Substitutions in a nanobody against the bacterial toxin HigB

A phenylalanine on one helix of HigB, a bacterial mRNA interferase, lay at the heart of the site studied here. A lysine and an arginine flanked it, and the adjoining loops offered a histidine and exposed backbone groups. Structures and binding effects alike were computed rather than measured, and they may be mistaken.

Target sequence: MHIISQKKLRDFWTIQPKAELDLRKWYAFVRRCHWRNSADIKAVFATASFFRGNRVVFNIGGNNFRLVVKMVYQSFRVYVRFVGTHAEYDRIDAETI

Starting nanobody: EVQLVESGGGLVQAGGFLRLSCELRGSVSELDPIAWFRQAPGKEREFVAGMVLETNYAEFVKGRFTISRDNAKSTVYLQMSSLKPEDTAIYFCARARSIGNMLRPSEWDYWGRGTQVTVSS

Predicted starting complex, target first:
């Protein structure tokens, strides 16, 4: 997958260092994946949530952090829309952010 | 340049326990997907459990099996409990560098030779 962009992940872990290792692992792994649909993702990330508009929410660092992406399966692209704490996630709409 | 060596299979009574080991040799990263598959006589290989960043289990496991990894020993384990006769199969470990649908055997580029598990009633 082509991830757009690692900068949003780096900006978050600069202010939240507890997320860095898990986000680096997520980034490194997902770059090697070739997901064609949400079932491919669910098989690897059993705790992921799926919303309209090809939106996926990952749990990072157990239940501490949320990563919201938009999938473009046809071109193997992952657009990072949001990364934050569980509390910050509760204040956003995963379908529209 | 990857070799997977399974061990720990054997004969066990129903309700018993086994721990399978898969030694990871060669160019294997801790971020490489590792999975256990099994094959009973006359059946196709089926996914049992897998891990990379999260662990995943086939529904028929029902919390009876646990996959784990010891990076210091370069070994992946399958702890099997509450074993049933229908768990009788050859158990294979597998590795991939790139994964789409991890449930499909064709996604996996390296396989061990397998270890036999036989569960008697």
């Amino acid at each position: 997958m082509h991830i757009i962009s690692q900068k949003k992940l780096r900006d978050f872990w600069t202010i939240q260092p507890k997320a860095e290792l898990d986000l680096r692992k997520w980034y490194a792994f997902v770059r090697r994946c070739h997901w064609r649909n949400s079932a491919d993702i669910k098989a690897v990330f059993a705790t992921a949530s799926f919303f309209r508009g090809n939106r996926v929410v990952f749990n990072i660092g157990g239940n501490n952090f949320r990563l919201v992406v938009k999938m473009v399966y046809q071109s193997f692209r992952v657009y990072v829309r949001f990364v934050g704490t569980h509390a910050e996630y509760d204040r956003i709409d995963a379908e529209t952010i | 340049e990857v070799q997977l060596v399974e061990s720990g299979g054997g004969l066990v009574q129903a309700g018993g326990f086994l721990r399978l080991s898969c030694e990871l040799r060669g160019s294997v990263s801790e971020l490489d997907p590792i999975a256990w598959f099994r094959q009973a006589p006359g059946k196709e290989r089926e996914f049992v459990a897998g891990m990379v960043l999260e662990t995943n289990y086939a529904e028929f496991v029902k919390g009876r099996f646990t996959i784990s990894r010891d990076n210091a020993k370069s070994t992946v384990y399958l702890q099997m409990s509450s074993l049933k006769p229908e768990d009788t199969a050859i158990y294979f470990c597998a590795r991939a560098r790139s994964i789409g649908n991890m449930l499909r055997p064709s996604e996996w580029d390296y396989w061990g030779r397998g270890t036999q598990v036989t569960v008697s009633s």

Numbering ran sequentially along each chain, without an antibody scheme. All three binding loops of the nanobody, CDR1 to CDR3, met the target. Each mutant was built on the running best, initially the starting design, and compared with it. Every substitution was in the nanobody.

1. L31R changed a CDR1 leucine that rested against the target's K25 and hydrogen-bonded through its backbone to the target's R32. For the L31R variant, the predicted strength of binding shrank sharply. The mutant could not be placed reliably on HigB. A larger side chain may have crowded the helix, and a positive charge between a lysine and an arginine probably added repulsion.

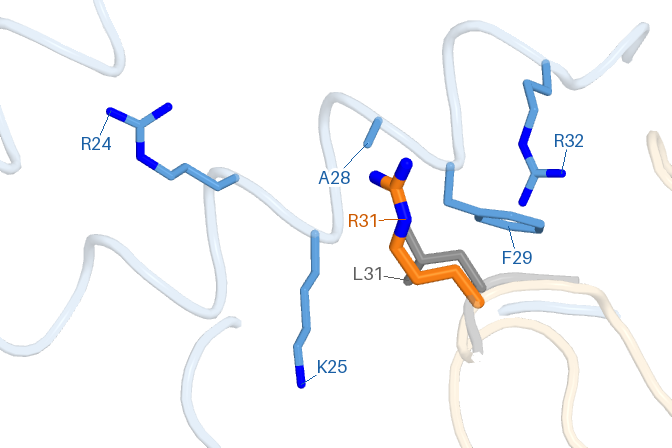
L31R laid onto the earlier pose near target K25, F29 and R32, with the old side chain gray, the new one orange and target residues blue. Here and below, any dashes link polar atoms that lie close in one sampled model; some don't hold up in repeat predictions, and the text doesn't count them.

2. L103K replaced a CDR3 leucine that had no consistent contact with the target. Against the running best, L103K likely won on binding, and it was carried forward. The lysine lay against the target's A43. Nearby, the nanobody's N101 gained a hydrogen bond and close contact with the target's D40, and its R104 formed a salt bridge to the same aspartate. Added positive charge may have helped this stretch of the loop settle beside the acid.

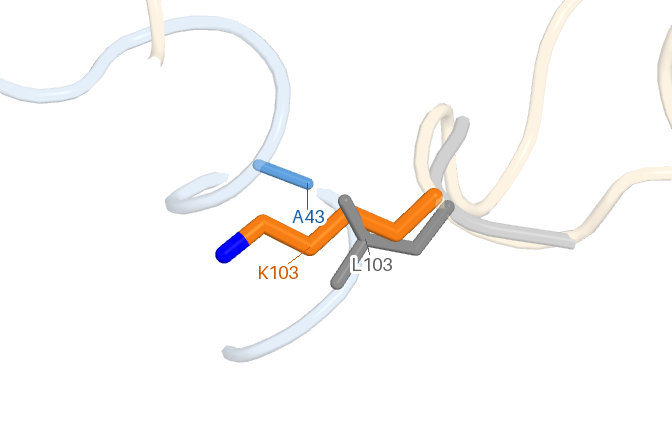
L103K beside target A43.

3. E30D/N101S/E107A altered three polar contacts. In CDR1, E30 had formed a salt bridge with the target's K25, while in CDR3, N101 and E107 had hydrogen-bonded to the target's D40 and H34, respectively. The call for this mutant was that predicted binding was far down. No dependable binding geometry emerged. All three side chains were shorter and perhaps no longer reached their partners, but their separate effects were unknown.

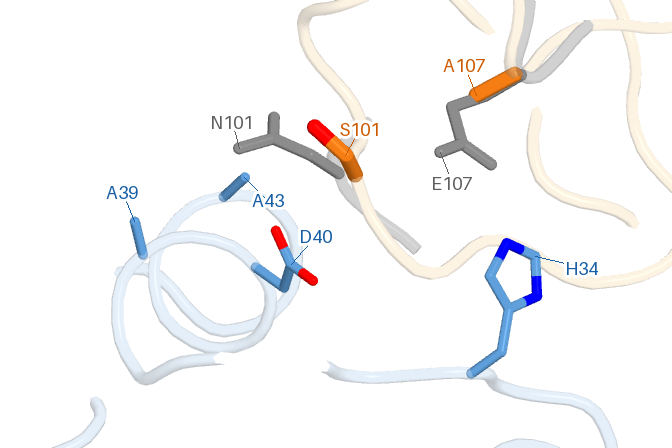
N101S/E107A laid onto the earlier pose near target H34, D40 and A43.

4. L53F enlarged a CDR2 leucine nestled among the target's K25, W26, F29 and F45. For the L53F variant, the computed strength of binding fell steeply. The phenylalanine touched the same residues, but CDR1 suffered: E30 and L31 lost their contacts with the target's K25, and P33 lost its contact with the target's F29. The hydrophobic pocket seemed to suit leucine's shape, and fitting a ring there may have displaced the neighboring loop.

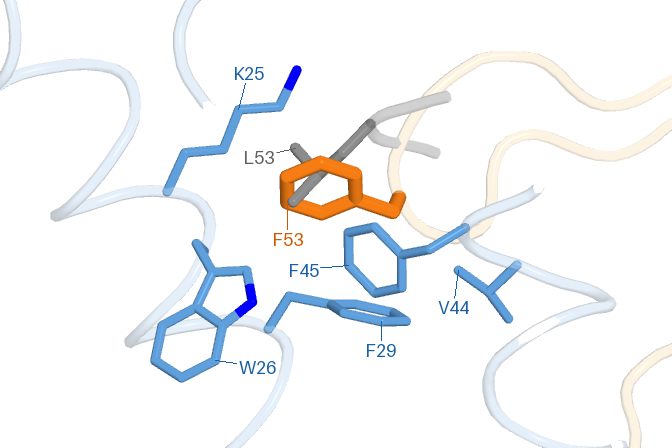
L53F among target K25, W26, F29 and F45.

5. S98T added a methyl group to a CDR3 serine that hydrogen-bonded to the target's H34 and to the backbone of its R32. Against the running best, S98T likely lost on binding by a wide margin. Its position on the target was uncertain. Threonine kept the hydroxyl, so the probable difficulty was a lack of room to make those bonds with a bulkier side chain.

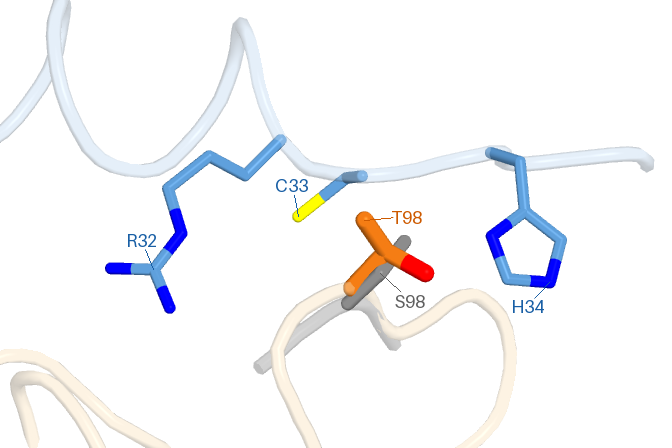
S98T beside target R32, C33 and H34.

6. V52L/L53I/E54D made conservative changes along CDR2. V52 had touched the target's F29, and L53 had filled the adjacent pocket. E54 had lain against the target's F45 and T47, hydrogen-bonding to T47 and to the backbone of A46 and T47. Here the prediction was much weaker binding, with no trustworthy model of the complex. Keeping each residue's chemical class was apparently not enough when length and branching changed, though no single substitution could be blamed.

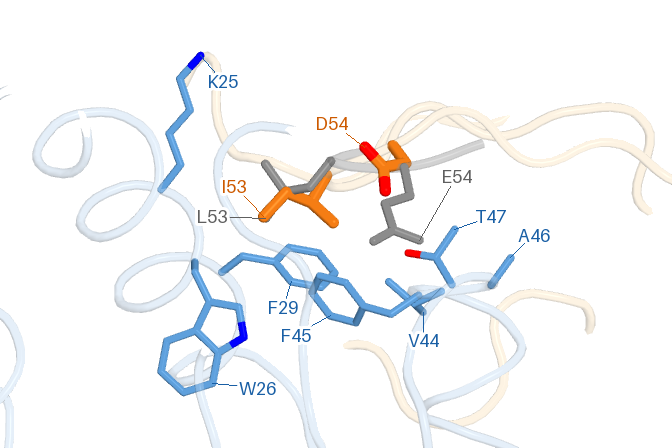
L53I/E54D near target W26, F29, F45, A46 and T47.

7. L53W/N56M/G100W combined two substitutions in CDR2 with one in CDR3. L53 had occupied the pocket, N56 had touched the target's A43 and bonded to its backbone at K42 and A43, and the backbone of G100 had bonded to the target's H34. For this variant, the expected strength of binding dropped greatly. The complex was not modelled with confidence. Either tryptophan could have been too large, and methionine lacked the amide that asparagine offered for hydrogen bonding.

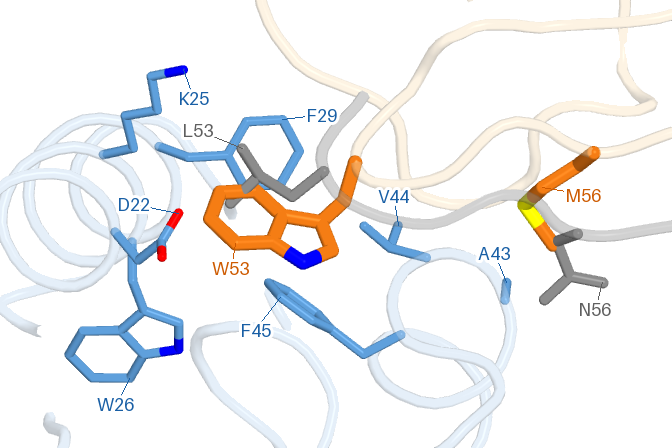
L53W/N56M near target K25, W26, F29, A43 and F45.

8. G100Y changed only the CDR3 glycine whose backbone bonded to the target's H34. Against the running best, G100Y likely lost heavily on binding. No reliable placement was found. A backbone bond does not in itself require a particular side chain, so glycine may have mattered for its small size or for the backbone angles it allows.

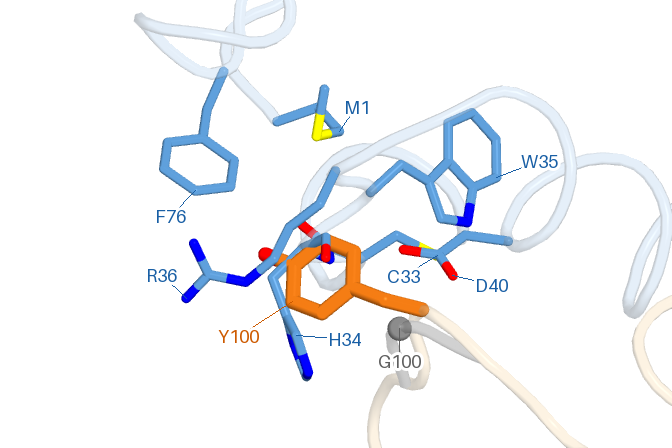
G100Y laid onto the earlier pose near target H34, W35 and D40.

9. E30D/L53S/E54K changed the CDR1 partner of the target's K25, the CDR2 pocket leucine, and the CDR2 glutamate bonded to the target's A46 and T47. The computed call was that binding was sharply down. The mutant's contacts could not be established. Serine would have left the pocket underfilled, lysine could not accept hydrogen bonds as glutamate did, and aspartate had less reach. Any of these might have contributed.

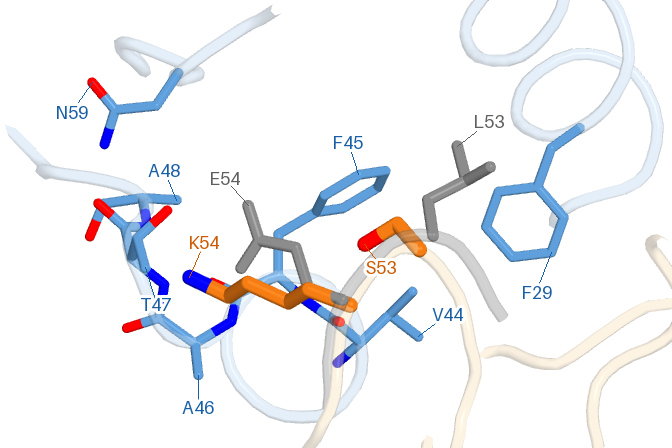
L53S/E54K laid onto the earlier pose near target F29, F45, A46 and T47.

10. P33Y replaced a CDR1 proline that sat against the target's F29. For the P33Y variant, the modelled strength of binding shrank markedly, and the way it met HigB was unresolved. Two aromatic rings can stack favorably, but the space beside this phenylalanine was probably too tight for tyrosine.

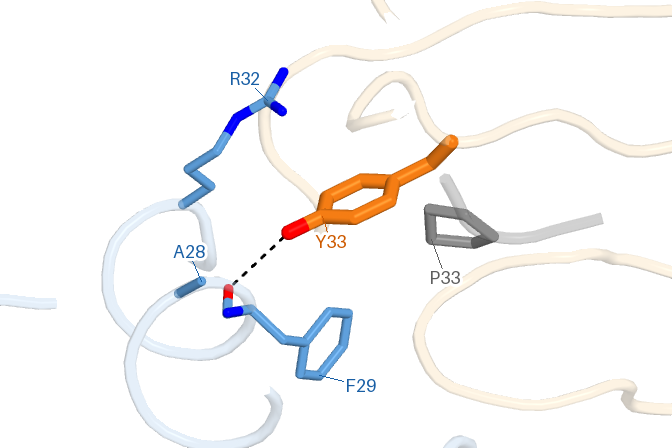
P33Y beside target A28, F29 and R32.

11. M102A trimmed a CDR3 methionine that lay across the target's A43 and V44. Against the running best, M102A likely won on binding, and it was kept alongside L103K. The alanine only grazed those two residues. The nanobody's N101 also lost its contacts with the target's D40, and K103 lost its contact with the target's A43. These changes did not explain the predicted gain.

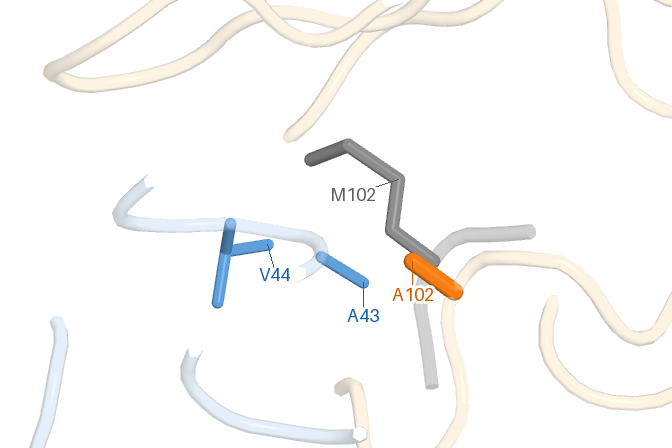
M102A beside target A43 and V44.

12. I99S changed a CDR3 isoleucine that pressed against the target's F29 and shared a backbone-to-backbone hydrogen bond with its H34. The call for I99S was a large fall in predicted binding. No convincing bound arrangement remained. Serine could in principle have kept the backbone bond, which pointed to lost hydrophobic cover over the phenylalanine as the likely cause.

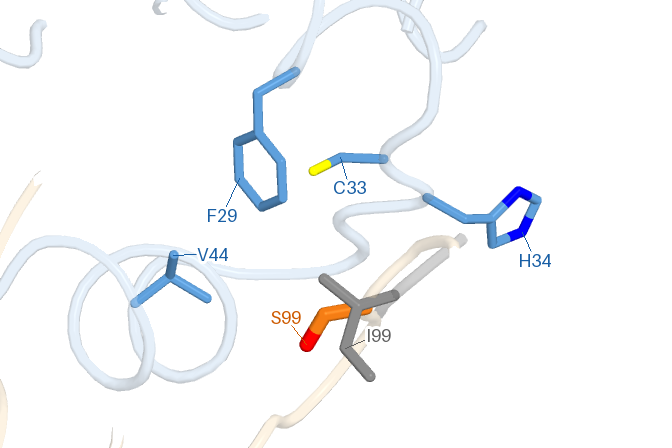
I99S near target F29, H34 and V44.

13. E54S/S98W/G100Q altered the CDR2 glutamate bonded to the target's A46 and T47, along with the CDR3 serine and glycine bonded to its H34. For this variant, the predicted strength of binding declined severely. It could not be positioned with any certainty. Crowding at 98 and 100 would have agreed with the earlier single mutants, although the lost carboxylate at 54 could also have counted.

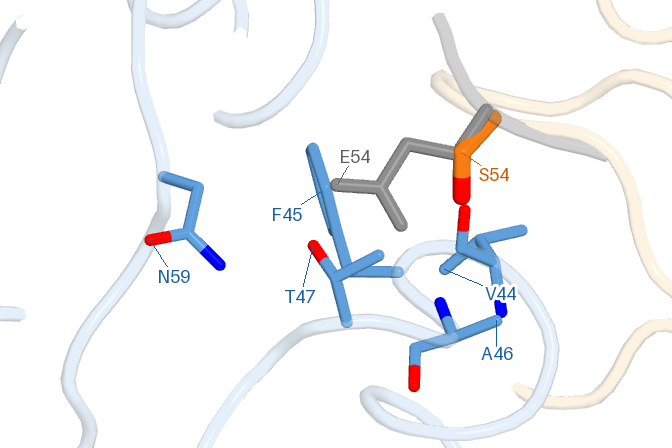
E54S laid onto the earlier pose near target F45, A46 and T47.

14. E54M tested that CDR2 glutamate alone, which had both touched and hydrogen-bonded to the target's loop from F45 to T47. Against the running best, E54M likely lost a great deal on binding. Its docking was unreliable. Methionine had similar length but was a poor hydrogen-bond acceptor, suggesting that the carboxylate mattered and that filling the space was insufficient.

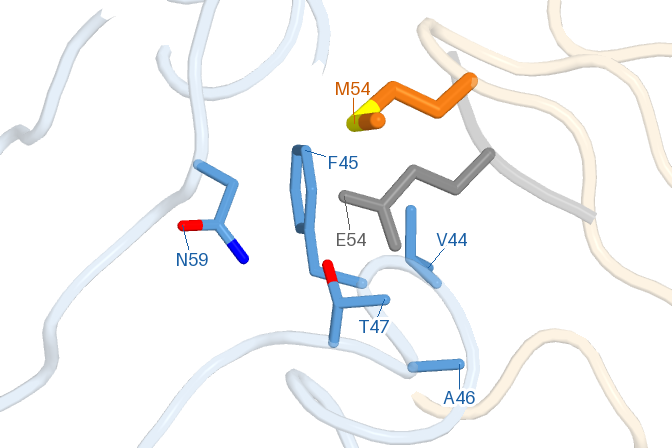
E54M beside target F45, A46 and T47.

15. G100T put a modest polar side chain on the CDR3 glycine next to the target's H34. Here the computed verdict was that binding was far down, again without a dependable complex. Threonine fared poorly just as the much larger tyrosine had, strengthening the inference that this position needed glycine's flexibility or its lack of a side chain.

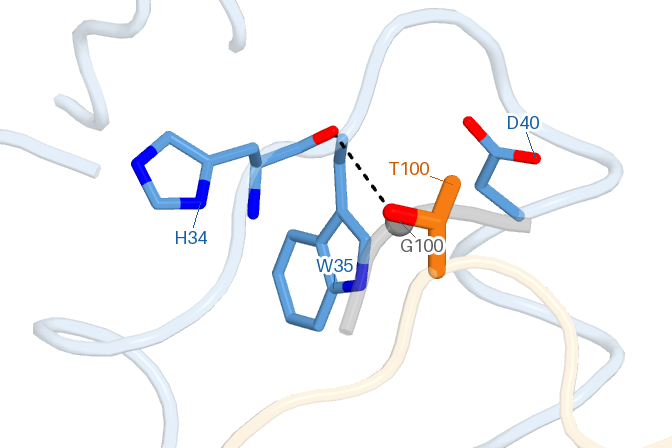
G100T near target H34, W35 and D40.

16. S29D/P33I/W108Y changed the CDR1 proline against the target's F29 and two residues without consistent target contacts, S29 in CDR1 and W108 in CDR3. For this variant, the predicted strength of binding grew, and all three substitutions were carried forward. D29 formed a salt bridge with the target's R32, I33 kept the contact with the target's F29, and Y108 still made no steady contact. The nanobody's L31 gained contacts with the target's A28 and R32, while its R97 exchanged a backbone hydrogen bond to R32 for direct packing. The new charge pair and a nonpolar residue slimmer than tyrosine at 33 were both plausible contributors, but neither was tested alone.

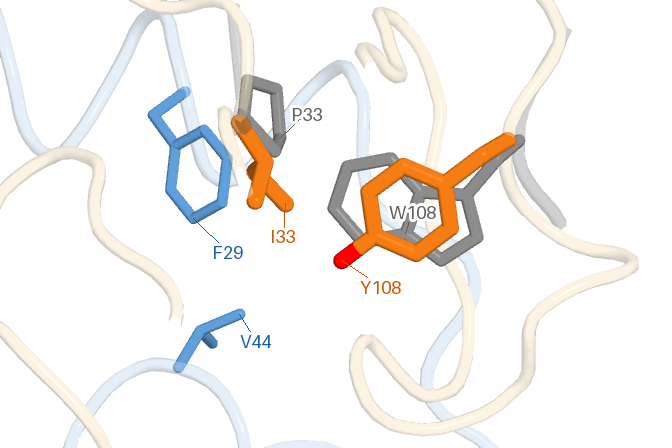
P33I/W108Y with target F29 and V44.

17. L31Y/R97E/N101W replaced the CDR1 leucine lying along the target's K25, A28 and R32, and two CDR3 residues. R97 had rested against the target's R32 despite their like charges, and N101 was once more touching and hydrogen-bonding to the target's D40. Against the running best, this mutant likely lost badly on binding. No credible placement was obtained. Reversing the charge at 97 looked sensible electrostatically, but any benefit may have been hidden by the large rings at 31 and 101.

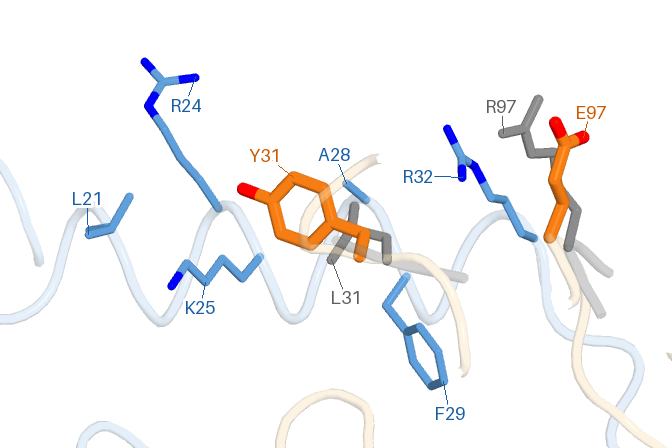
L31Y/R97E near target K25, A28, F29 and R32.

The best design overall was mutant 16, which carried S29D/P33I/M102A/L103K/W108Y relative to the start. Its predicted binding was far better than that of the starting nanobody, and its interface was modelled with confidence.

Final nanobody: EVQLVESGGGLVQAGGFLRLSCELRGSVDELDIIAWFRQAPGKEREFVAGMVLETNYAEFVKGRFTISRDNAKSTVYLQMSSLKPEDTAIYFCARARSIGNAKRPSEYDYWGRGTQVTVSS

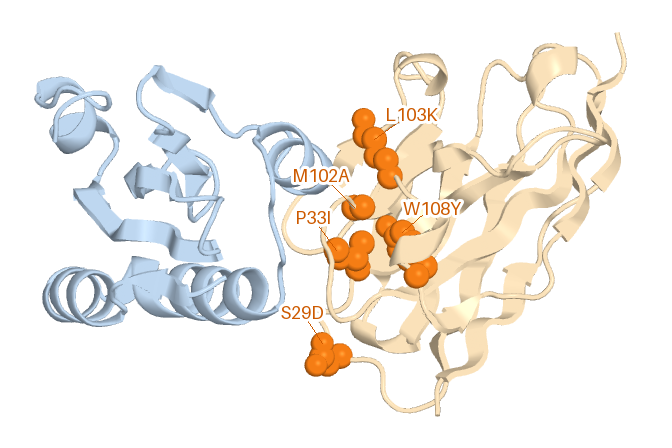
The whole final complex, with the target pale blue, the nanobody pale orange and the side chains that differ from the start as orange spheres.

The predictions favored a closely fitted, nonaromatic hydrophobic surface around the target's F29, supplied by the nanobody's I33, V52, L53 and I99, with L31 farther along the helix. Around it they favored complementary charges: acids at nanobody positions 29 and 32 facing the target's R32, a glutamate at 30 facing its K25, and R104 paired with its D40, helped by lysine at 103. Alanine was preferred to methionine at 102.

The target's loops were best served in these models by precise polar partners. These were the nanobody's E54 at target A46 and T47, its N56 at the backbone of target K42 and A43, and its S98 at target H34, with glycine retained at 100. The predictions argued against aromatic rings at nanobody positions 33 and 53, arginine at 31, serine at 99, a nonpolar replacement at 54, and even small additions of bulk at 98 or 100.